User: What is the target, and where does the binder sit?

Model: It is bacterial peptide deformylase, which removes the formyl group from newly made proteins. The site is a pocket bordered by helices, strands and loops. All structures and effects on binding here are computed, not measured.

User: The target sequence is MIDKCPAKKYNHSVANETLKICKYGDDVLKVKARAIRDIDRHITDLAAAMVQAMHQAPGIGLAAPQVNESVQLLTMDLSVGENPEELLVIINPQIIEAEGYEISEEGCLSVPGYSLPIKRNARIFLQATLLDGQELRAEFDGLKARVLQHEIDHLNGMLIVDRVSSLKRTLIKKEINLKRKSGQW

The starting minibinder is SIIRELLAAIRAGDREEVVRIAKENPGTLNAAAAIYARNYHRARDAGDRAGMQRVITEIREILSRLRGIPDAFEEFAEFLEKYLSEPYRPNF

Folding the sequences together gives this model.
Amino acid sequence: MIDKCPAKKYNHSVANETLKICKYGDDVLKVKARAIRDIDRHITDLAAAMVQAMHQAPGIGLAAPQVNESVQLLTMDLSVGENPEELLVIINPQIIEAEGYEISEEGCLSVPGYSLPIKRNARIFLQATLLDGQELRAEFDGLKARVLQHEIDHLNGMLIVDRVSSLKRTLIKKEINLKRKSGQW
Amino acid sequence: SIIRELLAAIRAGDREEVVRIAKENPGTLNAAAAIYARNYHRARDAGDRAGMQRVITEIREILSRLRGIPDAFEEFAEFLEKYLSEPYRPNF
């Protein structure tokens, strides 16, 4: 069963192109993402493309604003594609309850070259919708809780640079702006 | 996952498939290197000596299979060396 004309299926059946990841300075990263009302073909195609981009970066989390889509969609996979059951794709996530605190280093695909100590809740109770429309209600702790809070920050227009002290934030922004001016960002 | 497909092609010695996947999916060799480095560091941090040895054996096998594909060998080896020599810091 060889399909000779795959282009008619999608208009996008071109060679595999990985979504570009937006970096600090791109305005979409500062905007609160819209809730997804309908899980249509655009949303499912976007989710699949985001998973691919996350794995290939490589990263363990990605939010739609990081690929220039201002919608409440995020992906998480601590296995970076090694184990299919580790993949989580959710929309419209809401943290219902949170408990405890931990400080640990976080890197971000949108702030390359920086690893910052970020305070997060140690445990969260999350409500969200899966791509099949089913409700997810689950508790997360450890690294999963940290990644989910990081990705949810992106959905609220926040980066890790917004969670450090104002002095540290100012310094980091100056460093990044110098790199942007020299074409190194 | 495309990374699992890449790893399977490497283990099978399917050079054409390795080249195809790597060219069509930039970054998969980098991701594969990150996975093995993470697994090594996890075993080391857990004191799992047998796990460390298993990861080293798997890395050697992958490098051996990639020797016939110089660009892929160099990319995987370069990123692997980087990730093994630095504290692993996953990108969120």

How do they meet?

Model: The binder's terminal F92 sits among target I60, E106, L143, R146, V147 and H150. Its first and third helices lie against target H55, Q56, P58 and the loop around V80.

User: What does the binder mutation T28W do?

Model: It is predicted to be damaging. T28, in the third helix, rests against target Q56. With tryptophan, no reliable pose emerges, perhaps because the large ring lacks room.

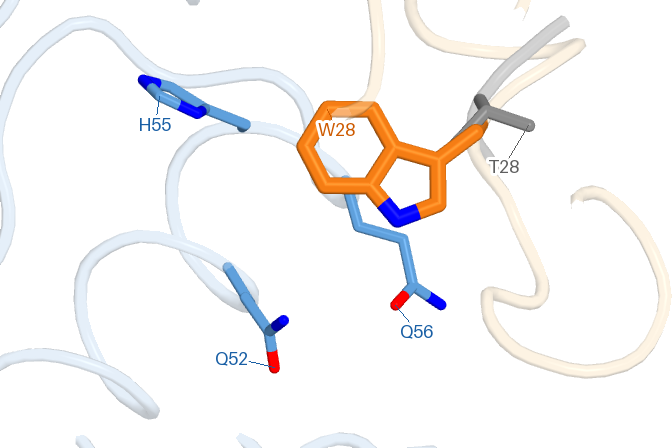
T28W is shown near target Q52, H55 and Q56, with the old side chain gray, the new one orange and target residues blue. These views use one predicted model apiece and draw its polar contacts as dashes; some don't hold up in repeat predictions, and the text doesn't count them.

User: What about L7F?

Model: It is predicted to be tolerated, though not an improvement, so it is not kept. Neither residue at this first-helix position makes steady target contact, although binder T28 loses touch with target Q56.

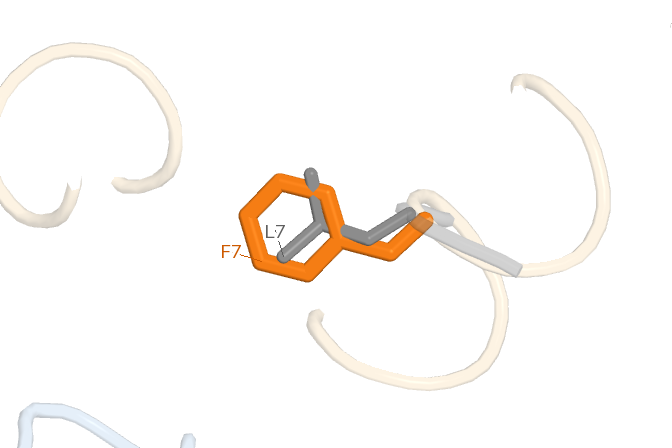
L7F is shown with no target residue close enough to draw.

User: And S1Q with N91Y?

Model: Predicted binding is weaker. Binder S1 hydrogen-bonds to the backbone of target G81, while N91, in the tail, pairs backbones with target I60 and touches L109. The mutant has no dependable placement, and either mutation could be responsible.

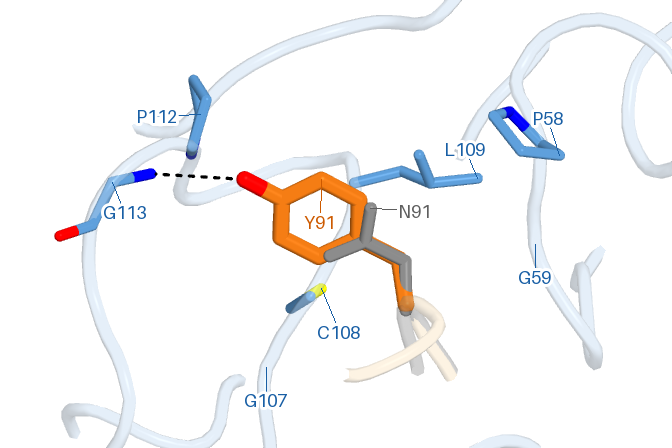
N91Y is shown near target P58, G59 and G107 to L109.

User: How does S1I fare?

Model: It comes out behind in the prediction. Isoleucine lacks the hydroxyl that serine can offer target G81, and the pose becomes uncertain. A small polar residue may suit this loop better.

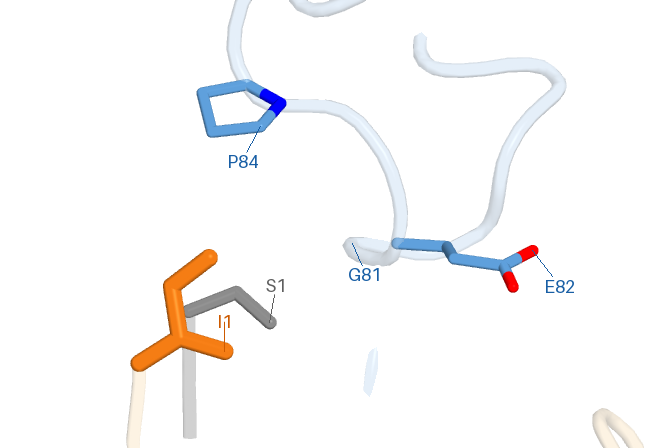
S1I is shown beside target G81, E82 and P84.

User: What happens with A31Y and N39S?

Model: The design is less likely to bind, by the model. In the third helix, A31 lies against target P58 and N39 grazes E82. The mutant cannot be placed reliably. Tyrosine may crowd P58, but its effect is not isolated.

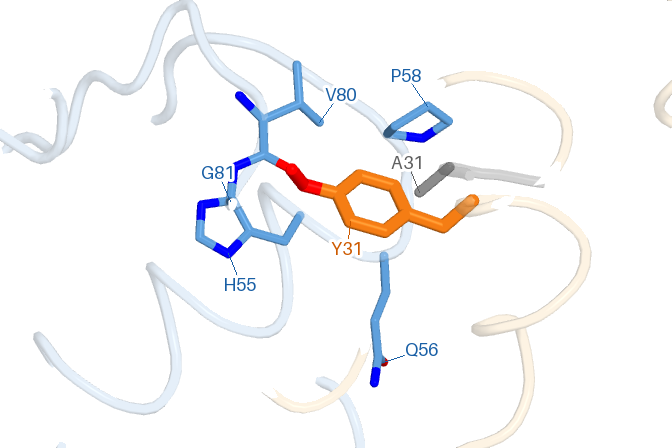
A31Y is shown near target H55, Q56, P58 and V80.

User: And E24F?

Model: It is predicted to boost binding. E24, in the second helix, has no steady partner, whereas phenylalanine reaches target A15, plausibly adding a hydrophobic contact. This becomes the best design so far.

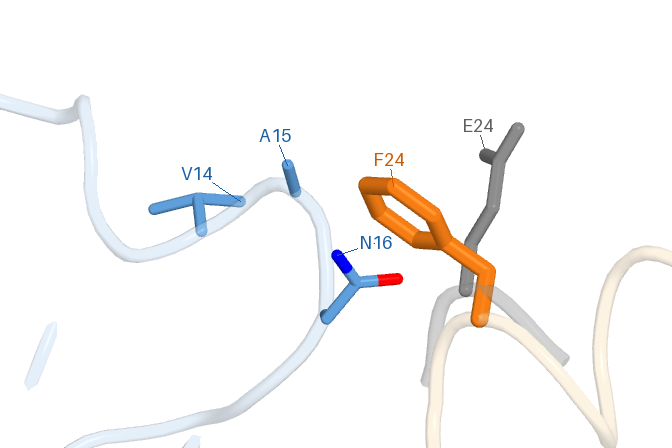
E24F is shown beside target V14, A15 and N16.

User: What about adding L7F and A34F together?

Model: Predicted binding is far stronger, and both are carried forward. A34, in the third helix, only brushes target P58, but F34 nestles against L143. F7 just grazes target E82. The binder shifts, gaining a salt bridge from its R4 to target E82 and losing hydrogen bonds to G81 and Q56. Hydrophobic burial of F34 is a plausible cause, though that mutation is not seen alone.

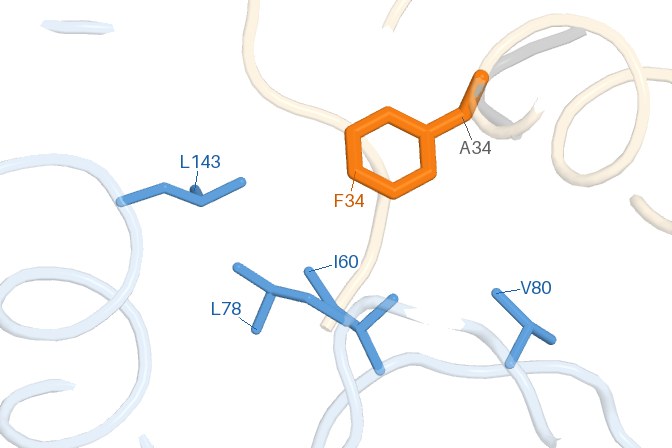
A34F is shown near target I60, L78, V80 and L143, with the old binder overlaid on the new pose.

User: How does T28W do in this background?

Model: It falls far behind the best design so far in the prediction. T28 now touches target P58. Tryptophan spreads across H55, Q56, P58 and V80, but binder I2 leaves P58, and binder N25 loses its hydrogen bond to Q56. The extra bulk seems to displace neighboring contacts.

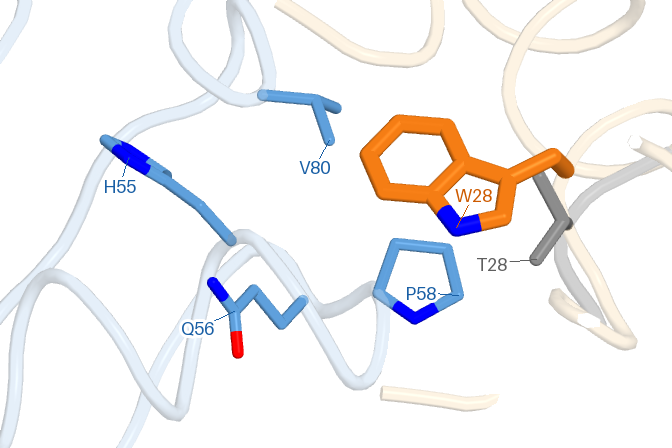
T28W is shown among target H55, Q56, P58 and V80.

User: What does R38E do?

Model: It is predicted to diminish binding greatly. R38, in the third helix, lies against target L78 and forms a salt bridge with E86. Glutamate finds no steady partner and the binder shifts, as might be expected when a negative charge faces an acidic loop.

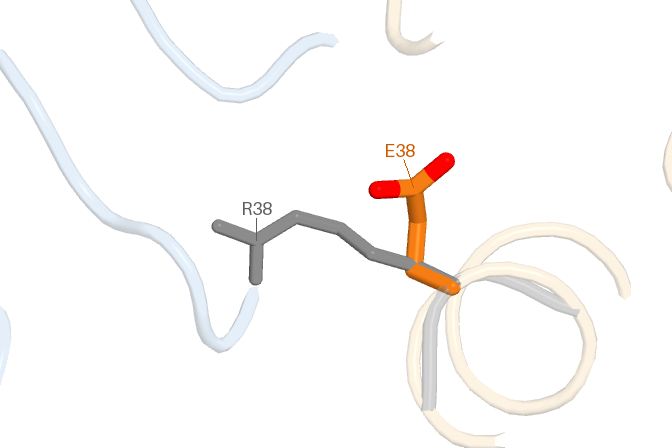
R38E is shown with the old binder overlaid on the new pose and no target residue close enough to draw.

User: And R38H?

Model: Predicted binding is much weaker. Histidine touches target I60 and V80 and hydrogen-bonds to the L78 backbone, but the salt bridge disappears and the pose moves. A shorter, mostly neutral side chain apparently cannot replace arginine's reach and charge.

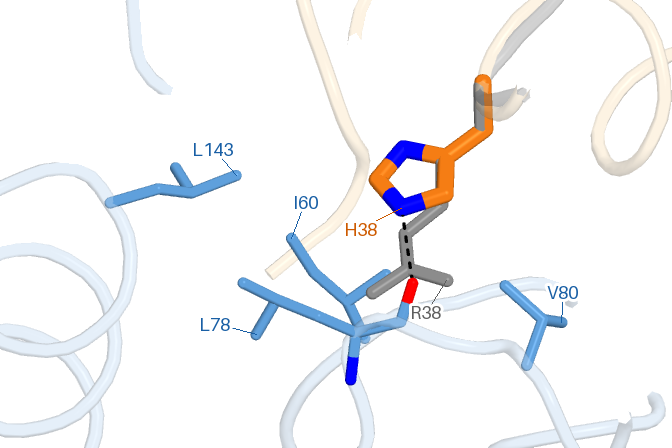
R38H is shown near target I60, L78, V80 and L143, with the old binder overlaid on the new pose.

User: What about F92Y?

Model: It is predicted to be damaging. F92 fits against target I60, E106, R146, V147 and H150. Tyrosine loses that packing, instead making hydrogen bonds through its backbone to G107 and H150. The pocket may not accommodate the added hydroxyl.

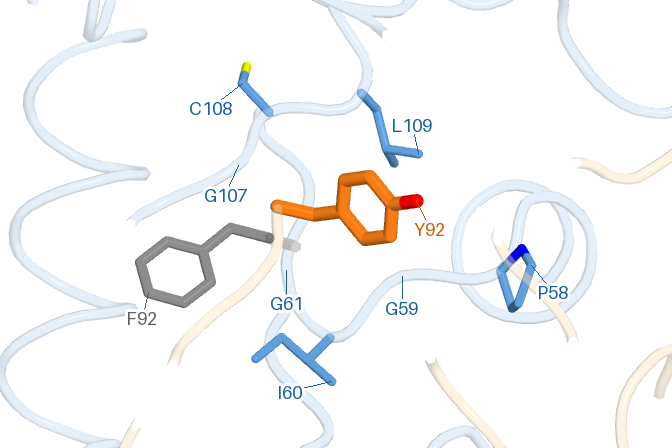
F92Y is shown near target P58 to G61 and G107 to L109.

User: How does A31S fare?

Model: It is predicted to be advantageous and becomes the best design so far. A31 only skims target P58, while serine settles against it and hydrogen-bonds to the H55 backbone. The binder shifts, and its S1 and R4 hydrogen-bond to the backbones of target G81 and E82, while its I2 and I3 lose contacts. Serine probably helps by adding a polar anchor with little bulk.

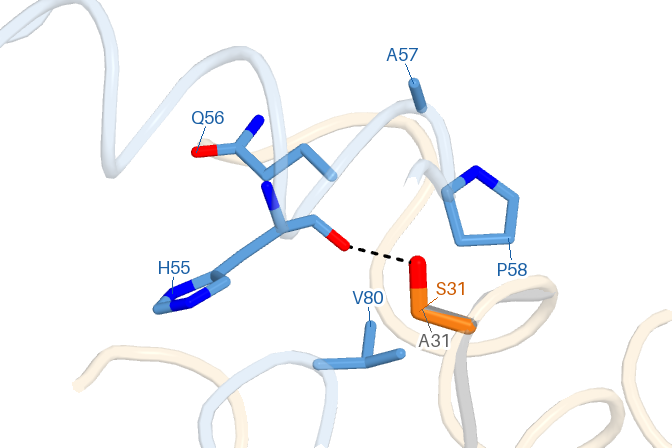
A31S is shown near target H55 to P58 and V80, with the old binder overlaid on the new pose.

User: What happens with F34K and R38L?

Model: The design is far less likely to bind, by the model. In the current pose, F34 covers target P58 and V80, while R38 hydrogen-bonds to the L78 backbone and forms a salt bridge with E82. The mutations put charge on a hydrophobic patch and remove it beside an acid. No reliable pose remains, and their effects cannot be separated.

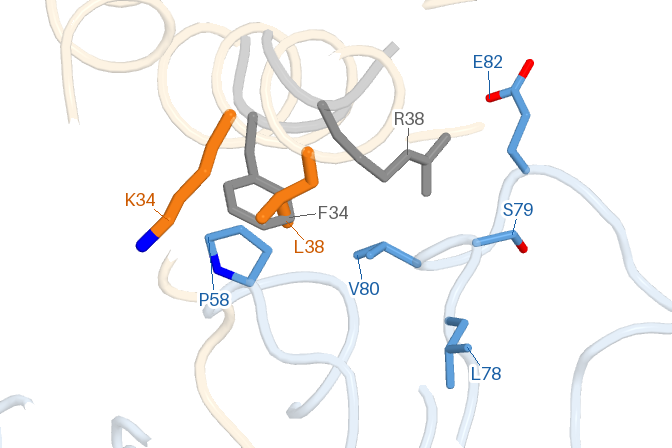
F34K and R38L are shown near target P58, L78, V80 and E82.

User: And F34E?

Model: It is predicted to be very damaging. Glutamate replaces the ring lying on target P58 and V80, and the binder has no convincing placement. That nonpolar surface probably offers nothing to offset burying a charge.

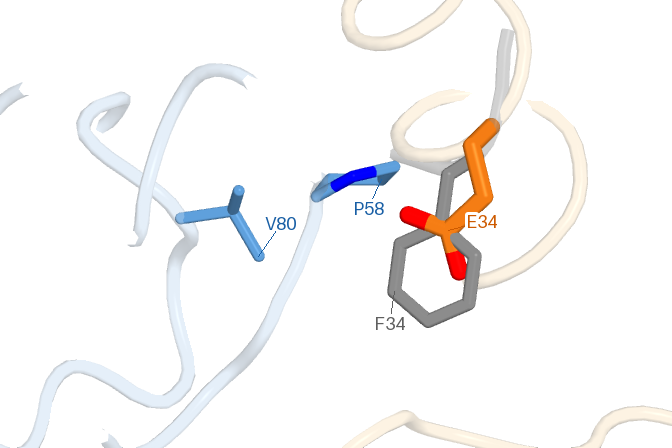
F34E is shown beside target P58 and V80.

User: What about P26N with R38N?

Model: The pair comes out far behind in the prediction. Binder P26, in a loop, hydrogen-bonds through its backbone to target Q56, which N26 scarcely reaches. N38 keeps the hydrogen bond to target L78 but loses the E82 salt bridge. Losing that charge fits the other results at position 38, though P26N may contribute.

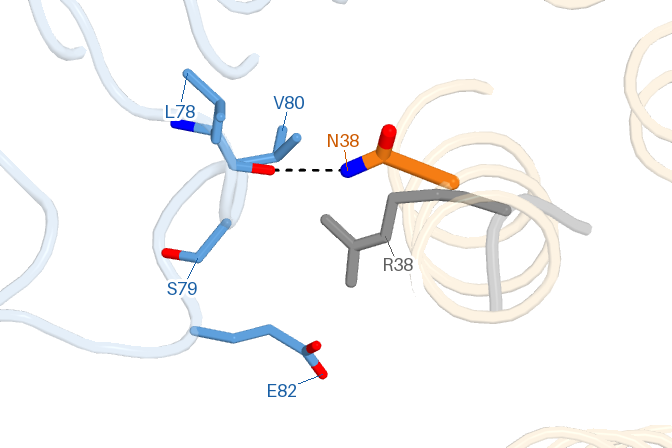
R38N is shown near target L78, S79, V80 and E82.

User: Which design is best overall?

Model: The one carrying L7F, E24F, S31 in place of alanine and A34F comes out far ahead of the start, with a confidently predicted interface. Its sequence is SIIRELFAAIRAGDREEVVRIAKFNPGTLNSAAFIYARNYHRARDAGDRAGMQRVITEIREILSRLRGIPDAFEEFAEFLEKYLSEPYRPNF

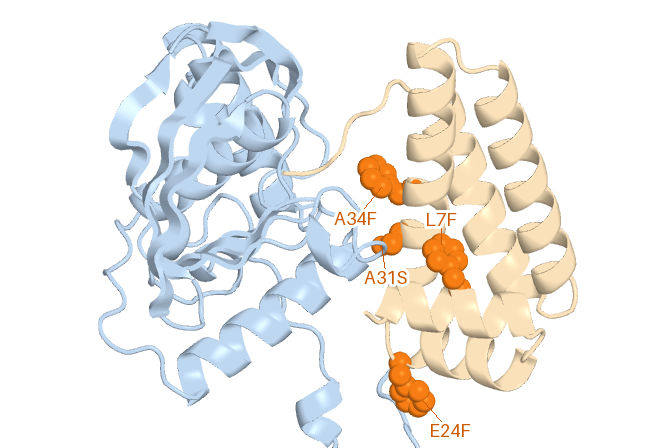
The final complex shows the target in pale blue, the binder in pale orange and the changed side chains as orange spheres.

User: What does this target want from a binder?

Model: The predictions favor phenylalanine at binder position 92 to fill the pocket, with the tail's backbone paired to target I60 and G107. They favor a hydrophobic ring at 34, over target P58 and V80, and arginine at 38, facing the acidic loop. Small hydroxyl-bearing residues suit positions 1, 28 and 31, beside target G81, Q56 and H55 respectively. Phenylalanine is also favored at 24 and tolerated at 7, though neither makes steady contact in the final pose.

The predictions argue against isoleucine at 1, tryptophan at 28, tyrosine at 92, charge at 34 and loss of the positive charge at 38.